Student: How does a binder grip a surface where oily rings and prolines sit beside acidic side chains and exposed backbone? That is the problem posed by this NAC domain-containing protein from rice.

Target: MECGGALQLPPGFRFHPTDDELVMYYLCRKCGGLPLAAPVIAEVDLYKFNPWDLPERAMGGEKEWYFFSPRDRKYPNGQRPNRAAGTGYWKATGADKPVGSPRAVAIKKALVFYAGKPPKGVKTNWIMHEYRLADVDRSAAARKLSKSSHNALRVSIYFF

Starting minibinder: QKPLEEYNIKEFKQLFAYLKEFIERHEAPNEYVSTDIRIERLQEAIDLLKRVVKVLKKMGLKKLLKAFKKLLREARRAKRKVEREERREERRQ

Structure prediction before any mutation:
Amino acid sequence: MECGGALQLPPGFRFHPTDDELVMYYLCRKCGGLPLAAPVIAEVDLYKFNPWDLPERAMGGEKEWYFFSPRDRKYPNGQRPNRAAGTGYWKATGADKPVGSPRAVAIKKALVFYAGKPPKGVKTNWIMHEYRLADVDRSAAARKLSKSSHNALRVSIYFF
Amino acid sequence: QKPLEEYNIKEFKQLFAYLKEFIERHEAPNEYVSTDIRIERLQEAIDLLKRVVKVLKKMGLKKLLKAFKKLLREARRAKRKVEREERREERRQ
């Protein structure tokens, strides 16, 4: 198995962290090298897969799945225009939003998957939210987090 | 998702570690999750732990069974603690 396996939760129990939990507890610990109690968030090379291939690789619910991904070396601030993945690409949509409490320590970016090659791609119902740690203040903790090794991803499919 | 009956010992140990941390995190007050959500999540853990105990009894895994029974008691205690916290908050309103 080339992808690190996440613990598969039994039916009826969900992994559904809030944005703050995903960032403050899970992503911060991952980037800080601190152990998590269980492998509940799999690491994925996002760009190797179509989104419909991702659910089987995650500890997953019915409509949303969570991953860690390595931070993009060329576009560490998440400004890569079209992100080729599998046979299509992810395209950013909407404004970036701050995440974190009491102070924002991350930026949330929404993306939509298009099947096919630009500019002729067909919009799908697959949505991704990418969470990257960012230096939103001058604290030493925020500066360390902004140089992080990984982002967190919430991949979801929207029906209707 | 994987039914509990198909779990091996390693997977049960991973589930135990996850649930122990999950319960501890929701027992404590925090800025990320409201009291009512903490209670709901602790109940979800209790319900799962009851299922795990039933499965482990059938599998005859005595050490894991003892550990999960203790964790179930911890989850119930944690939920009662947070429920008392919620009642205090309601009285101040």

Tutor: It has to cover the greasy patches while giving nearby polar groups suitable partners. Every structure and binding effect we discuss is computed, not measured. Each step mutates the template, meaning the best binder so far, and is compared with it.

Student: What do Gln1→Gly, Tyr32→Trp, Val33→Ala and Arg41→Met together do to binding?

Tutor: Predicted binding falls sharply, with no reliable pose. In the template, Gln1 lies along target residues Gln8 to Pro11, Tyr32 covers the target's Asp20 and Met24, and Val33 and Arg41 meet its Glu21, the arginine through a salt bridge. No single mutation can be blamed.

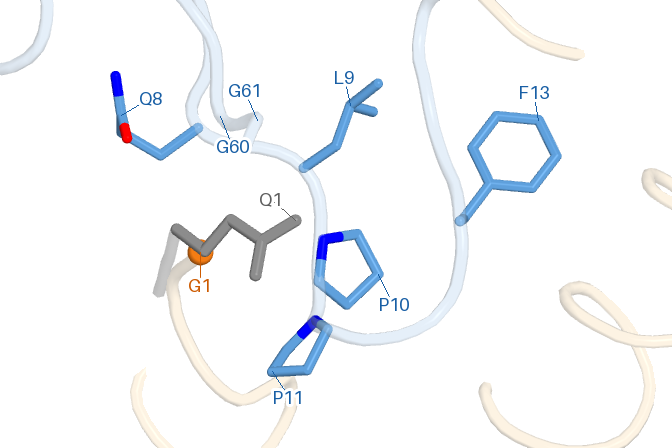
Gln1→Gly near the target's Gln8 to Pro11, with the old side chain gray, the new orange and target residues blue. In every panel, a dashed line is a polar contact in that particular model; the discussion ignores those that don't recur across predictions.

Student: Does Tyr32→Phe reduce affinity?

Tutor: No, predicted affinity holds, and the template stays. This loop residue still rests on the target's Asp20 and Met24 and adds Ser101, so the hydroxyl seems dispensable.

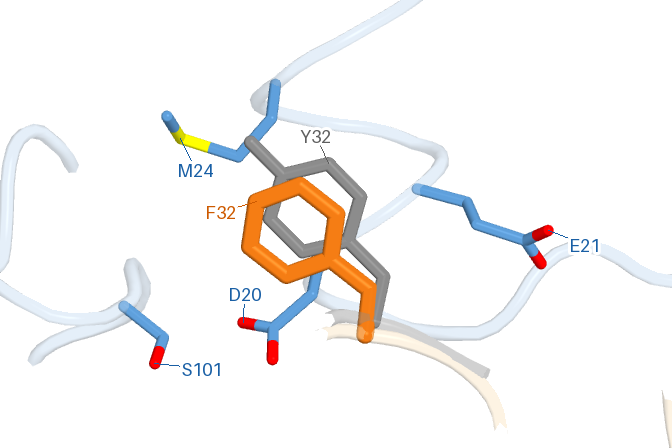
Tyr32→Phe beside target Asp20, Met24 and Ser101.

Student: Does Ile37→Arg improve complementarity?

Tutor: No, modelled binding is about the same. Ile37, in the binder's second helix, has no steady partner, and arginine only grazes the target's His16 and Thr18.

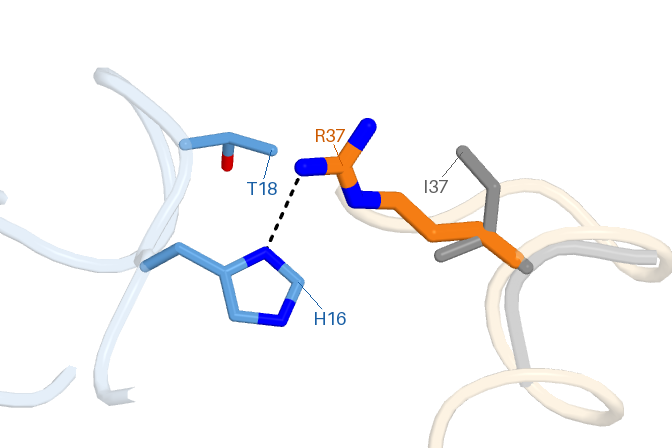
Ile37→Arg near target His16 and Thr18.

Student: Tyr32→Val would impair recognition. True?

Tutor: Not true; predicted recognition stays steady, so tyrosine remains. Valine keeps the contacts with target Asp20 and Met24 and also touches Glu21. A small nonpolar side chain apparently suffices.

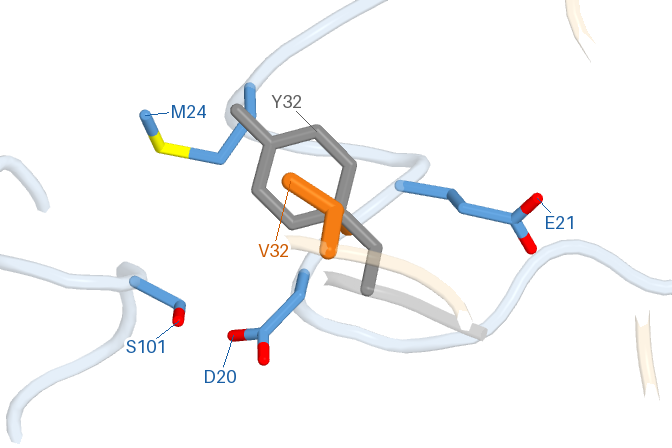
Tyr32→Val beside target Asp20, Glu21 and Met24.

Student: Does Tyr18→Gly outperform the template?

Tutor: No, it is predicted to do far worse, and its placement becomes uncertain. Tyr18 reaches from the first helix to the target's Phe13 and Val40. Glycine probably leaves that oily patch uncovered, and may also loosen the helix.

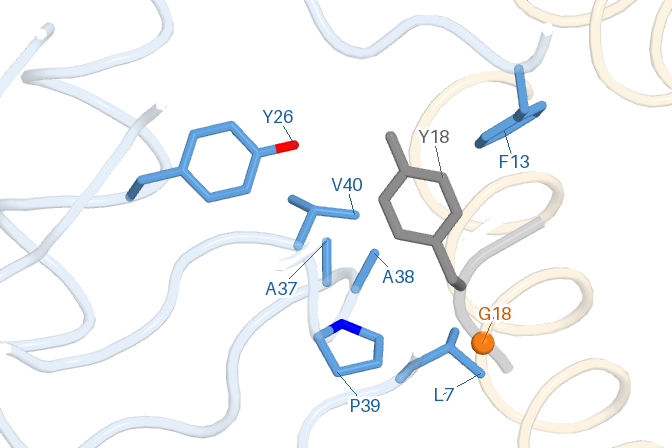
Tyr18→Gly with target Leu7, Phe13 and Val40.

Student: How would you summarise Leu48→Met?

Tutor: Reduced binding is predicted. Both side chains sit against the target's Pro10 and Phe13, but the binder's Gln1 and Lys2 lose their hydrogen bonds to target Gln8 and Leu9, and its Glu44 leaves Phe13. The cost may lie in those surrounding shifts.

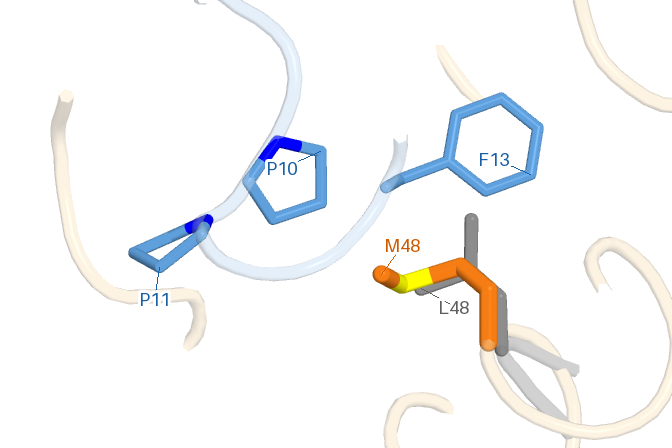
Leu48→Met against target Pro10 and Phe13.

Student: Does Arg25→Met weaken binding?

Tutor: No, it raises predicted affinity greatly and becomes the template. Arginine, in the first helix, forms a salt bridge with the target's Glu21, lies against Tyr25 and hydrogen-bonds to Tyr26. Methionine gives up the salt bridge but nestles against both rings, with a backbone hydrogen bond to Tyr25. I infer that this aromatic patch prefers a flexible, uncharged partner. The binder's Tyr18 also gains target Leu7, although hydrogen bonds from binder residues 1 and 2 disappear.

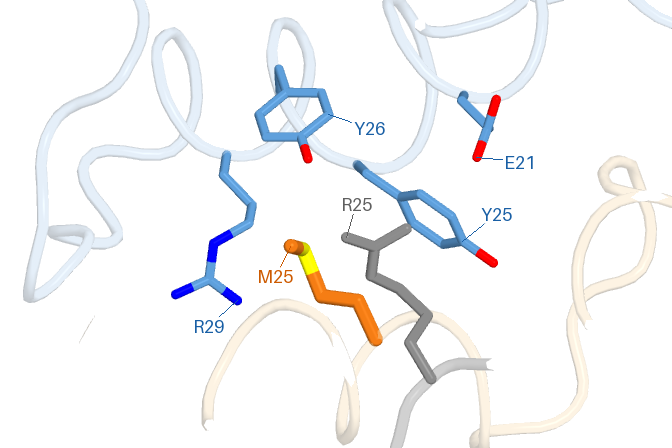
Arg25→Met with target Glu21, Tyr25 and Tyr26.

Student: Do Ala17→Tyr, Glu21→Ile, Val33→Lys and Glu44→Ile make a better fit?

Tutor: No, modelled binding worsens greatly, and no trustworthy arrangement emerges. The template's Glu21 hydrogen-bonds to the target's Ala37 backbone, and its Glu44 to target His16; isoleucine side chains can do neither. Lysine brings charge where Val33 meets target Met24 and Tyr25, and tyrosine adds bulk near target Ala37. Any of these could contribute.

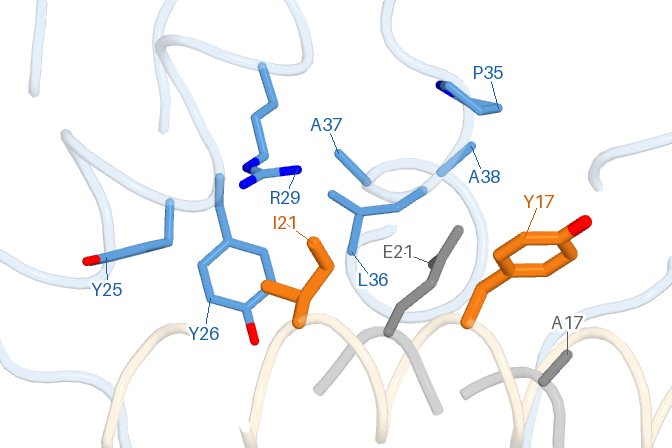
Glu21→Ile and Ala17→Tyr near target Leu36, Ala37 and Ala38.

Student: Suppose I say Ala17→Leu alone impairs recognition.

Tutor: Predicted recognition actually improves, and leucine is carried forward. Like alanine, it only brushes the target's Ala37 and Ala38, so the contacts don't explain the gain.

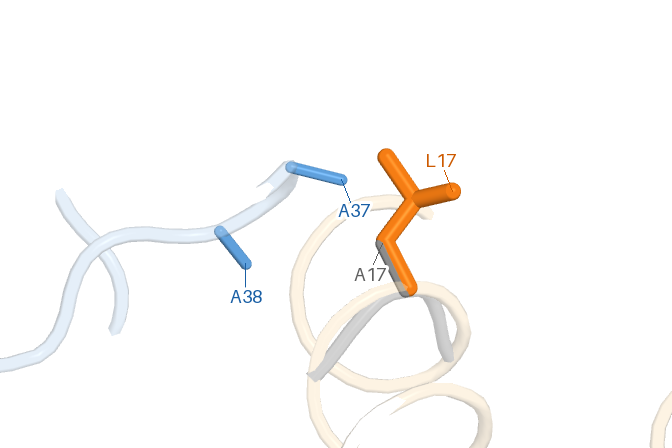
Ala17→Leu near target Ala37 and Ala38.

Student: Is it correct that Arg41→Glu beats this template?

Tutor: No, its predicted binding is far poorer. Arginine, in the second helix, hydrogen-bonds to the target's His16 backbone and pairs with its Glu21. Glutamate loses both interactions and sets one negative charge beside another, so repulsion is a likely cause. The binder's Glu44 also loses its bond to His16.

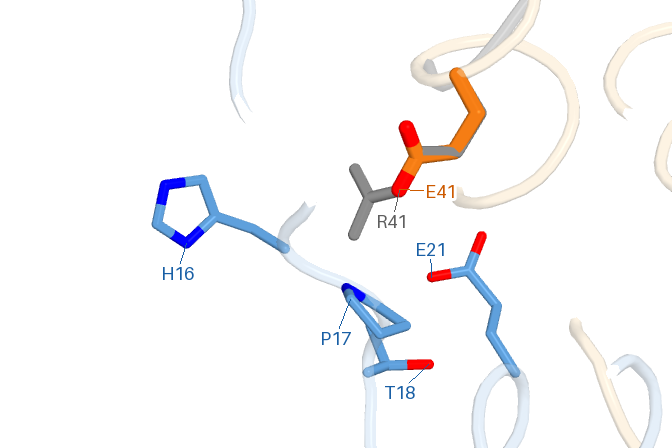
Arg41→Glu with target His16 and Glu21.

Student: What follows from combining Gln1→Arg, Phe22→Gln, Tyr32→Val and Glu86→Arg?

Tutor: Enhanced binding is predicted, and all four enter the template. Residue 1 trades packing on the target's Pro10 and Pro11 for hydrogen bonds to the backbone of Leu9 and Phe13. Residue 22 leaves target Phe13 and hydrogen-bonds to Tyr26. Val32 touches target Asp20, Met24 and Val105, while residue 86 has no steady contact either way. The credit belongs to the group, though Val32 alone was neutral earlier.

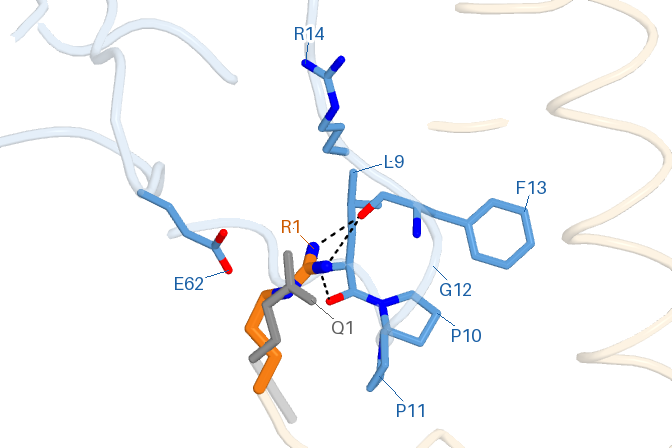
Gln1→Arg beside target Leu9, Pro10, Pro11 and Phe13.

Student: Do Lys2→Leu, Met25→Ser, Glu44→Lys and Asp47→Phe lower affinity?

Tutor: Yes, steeply in the prediction, which finds no convincing pose. Serine is probably too short to replace Met25 against the target's Tyr25, Tyr26 and Leu36. Lysine reverses the charge facing target His16, phenylalanine adds bulk beside target Phe13, and Lys2 had only glancing contacts. Their effects cannot be separated.

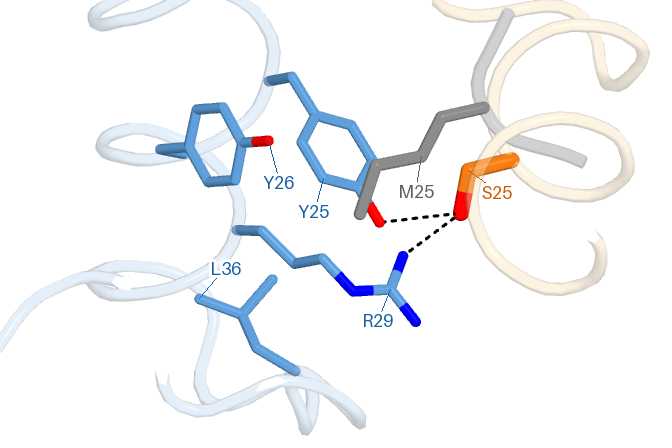
Met25→Ser with target Tyr25, Tyr26 and Leu36.

Student: Does Glu21→Leu in the binder improve the fit?

Tutor: No, computed binding worsens. Glutamate leans on the target's Leu36 and Ala37 and hydrogen-bonds to the backbone of Ala37 and Ala38. Leucine loses those bonds and hardly reaches the loop. Despite its nonpolar side chains, this stretch seems to want a polar partner for its backbone.

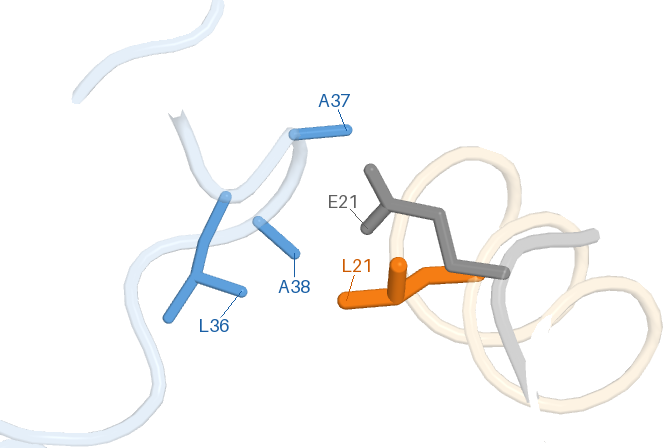
Glu21→Leu near target Leu36, Ala37 and Ala38.

Student: On the present template, Leu48→Met would impair recognition. True?

Tutor: Not true; predicted recognition is steady, and leucine stays. Methionine again contacts the target's Pro10 and Phe13, this time with no losses elsewhere. Its earlier penalty seems to depend on the surrounding design.

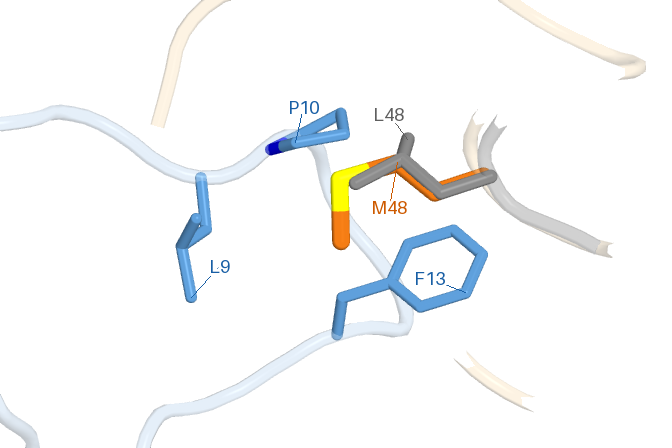
Leu48→Met with target Leu9, Pro10 and Phe13.

Student: Does Arg1→Gly come out ahead?

Tutor: No, it is predicted to be on par, and arginine remains. Glycine loses the hydrogen bonds to the target's Leu9 and Phe13 backbone and just skims Leu9 and Pro11. Those bonds, made from the binder's very tip, apparently add little.

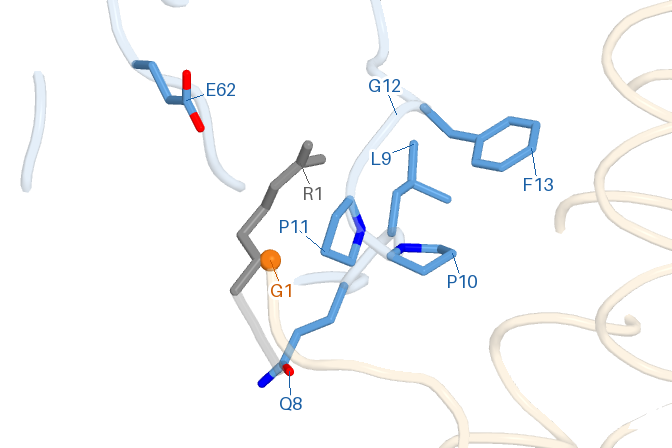
Arg1→Gly beside target Leu9, Pro11 and Phe13.

Student: And the consequence of Ile37→Met?

Tutor: Essentially unaltered binding in the model, so it is not kept. Methionine retains isoleucine's present contact with target Glu21 and adds Thr18, while the binder's Asn30 reaches target Met24. Extra contact need not bring a gain.

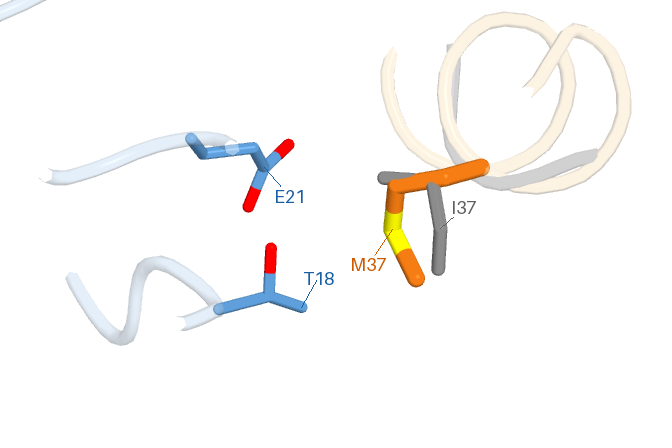
Ile37→Met beside target Thr18 and Glu21.

Student: Which design is best overall?

Tutor: The one carrying Gln1→Arg, Ala17→Leu, Phe22→Gln, Arg25→Met, Tyr32→Val and Glu86→Arg. It is predicted to bind far better than the start, with a confidently modelled interface.

Final design: RKPLEEYNIKEFKQLFLYLKEQIEMHEAPNEVVSTDIRIERLQEAIDLLKRVVKVLKKMGLKKLLKAFKKLLREARRAKRKVERERRREERRQ

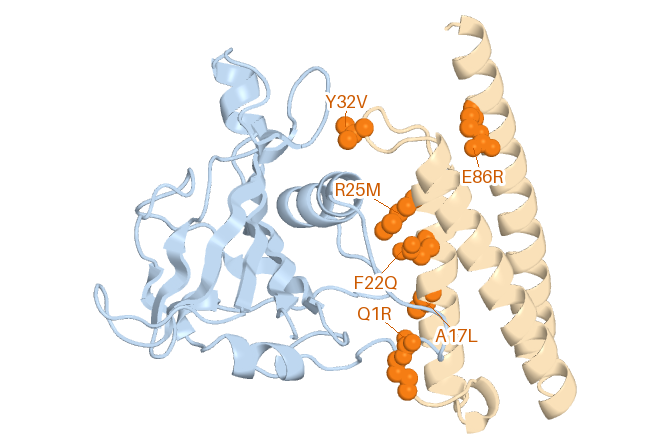
The final complex, with the target pale blue, the binder pale orange and side chains that differ from the start as orange spheres.

Student: So what does this target want from a binder?

Tutor: The predictions favor nonpolar cover with precisely placed polar partners. On the binder, that means Met25 against the target's Tyr25 and Tyr26, Tyr18 against its Leu7, Leu9 and Val40, and Leu48 on its Pro10 and Phe13. The binder's Arg41 supplies positive charge for the target's Glu21, while its own Glu21 bonds to the target backbone at Ala37 and Ala38. Leucine is favored over alanine at 17, for unclear reasons, and Gln22 is supported only as part of a group. Binder positions 1, 32 and 37 tolerate the single swaps tried. The predictions argue against stripping the side chain at 18, placing an acid at 41, returning to arginine at 25, or replacing the binder's Glu21 with an oily residue.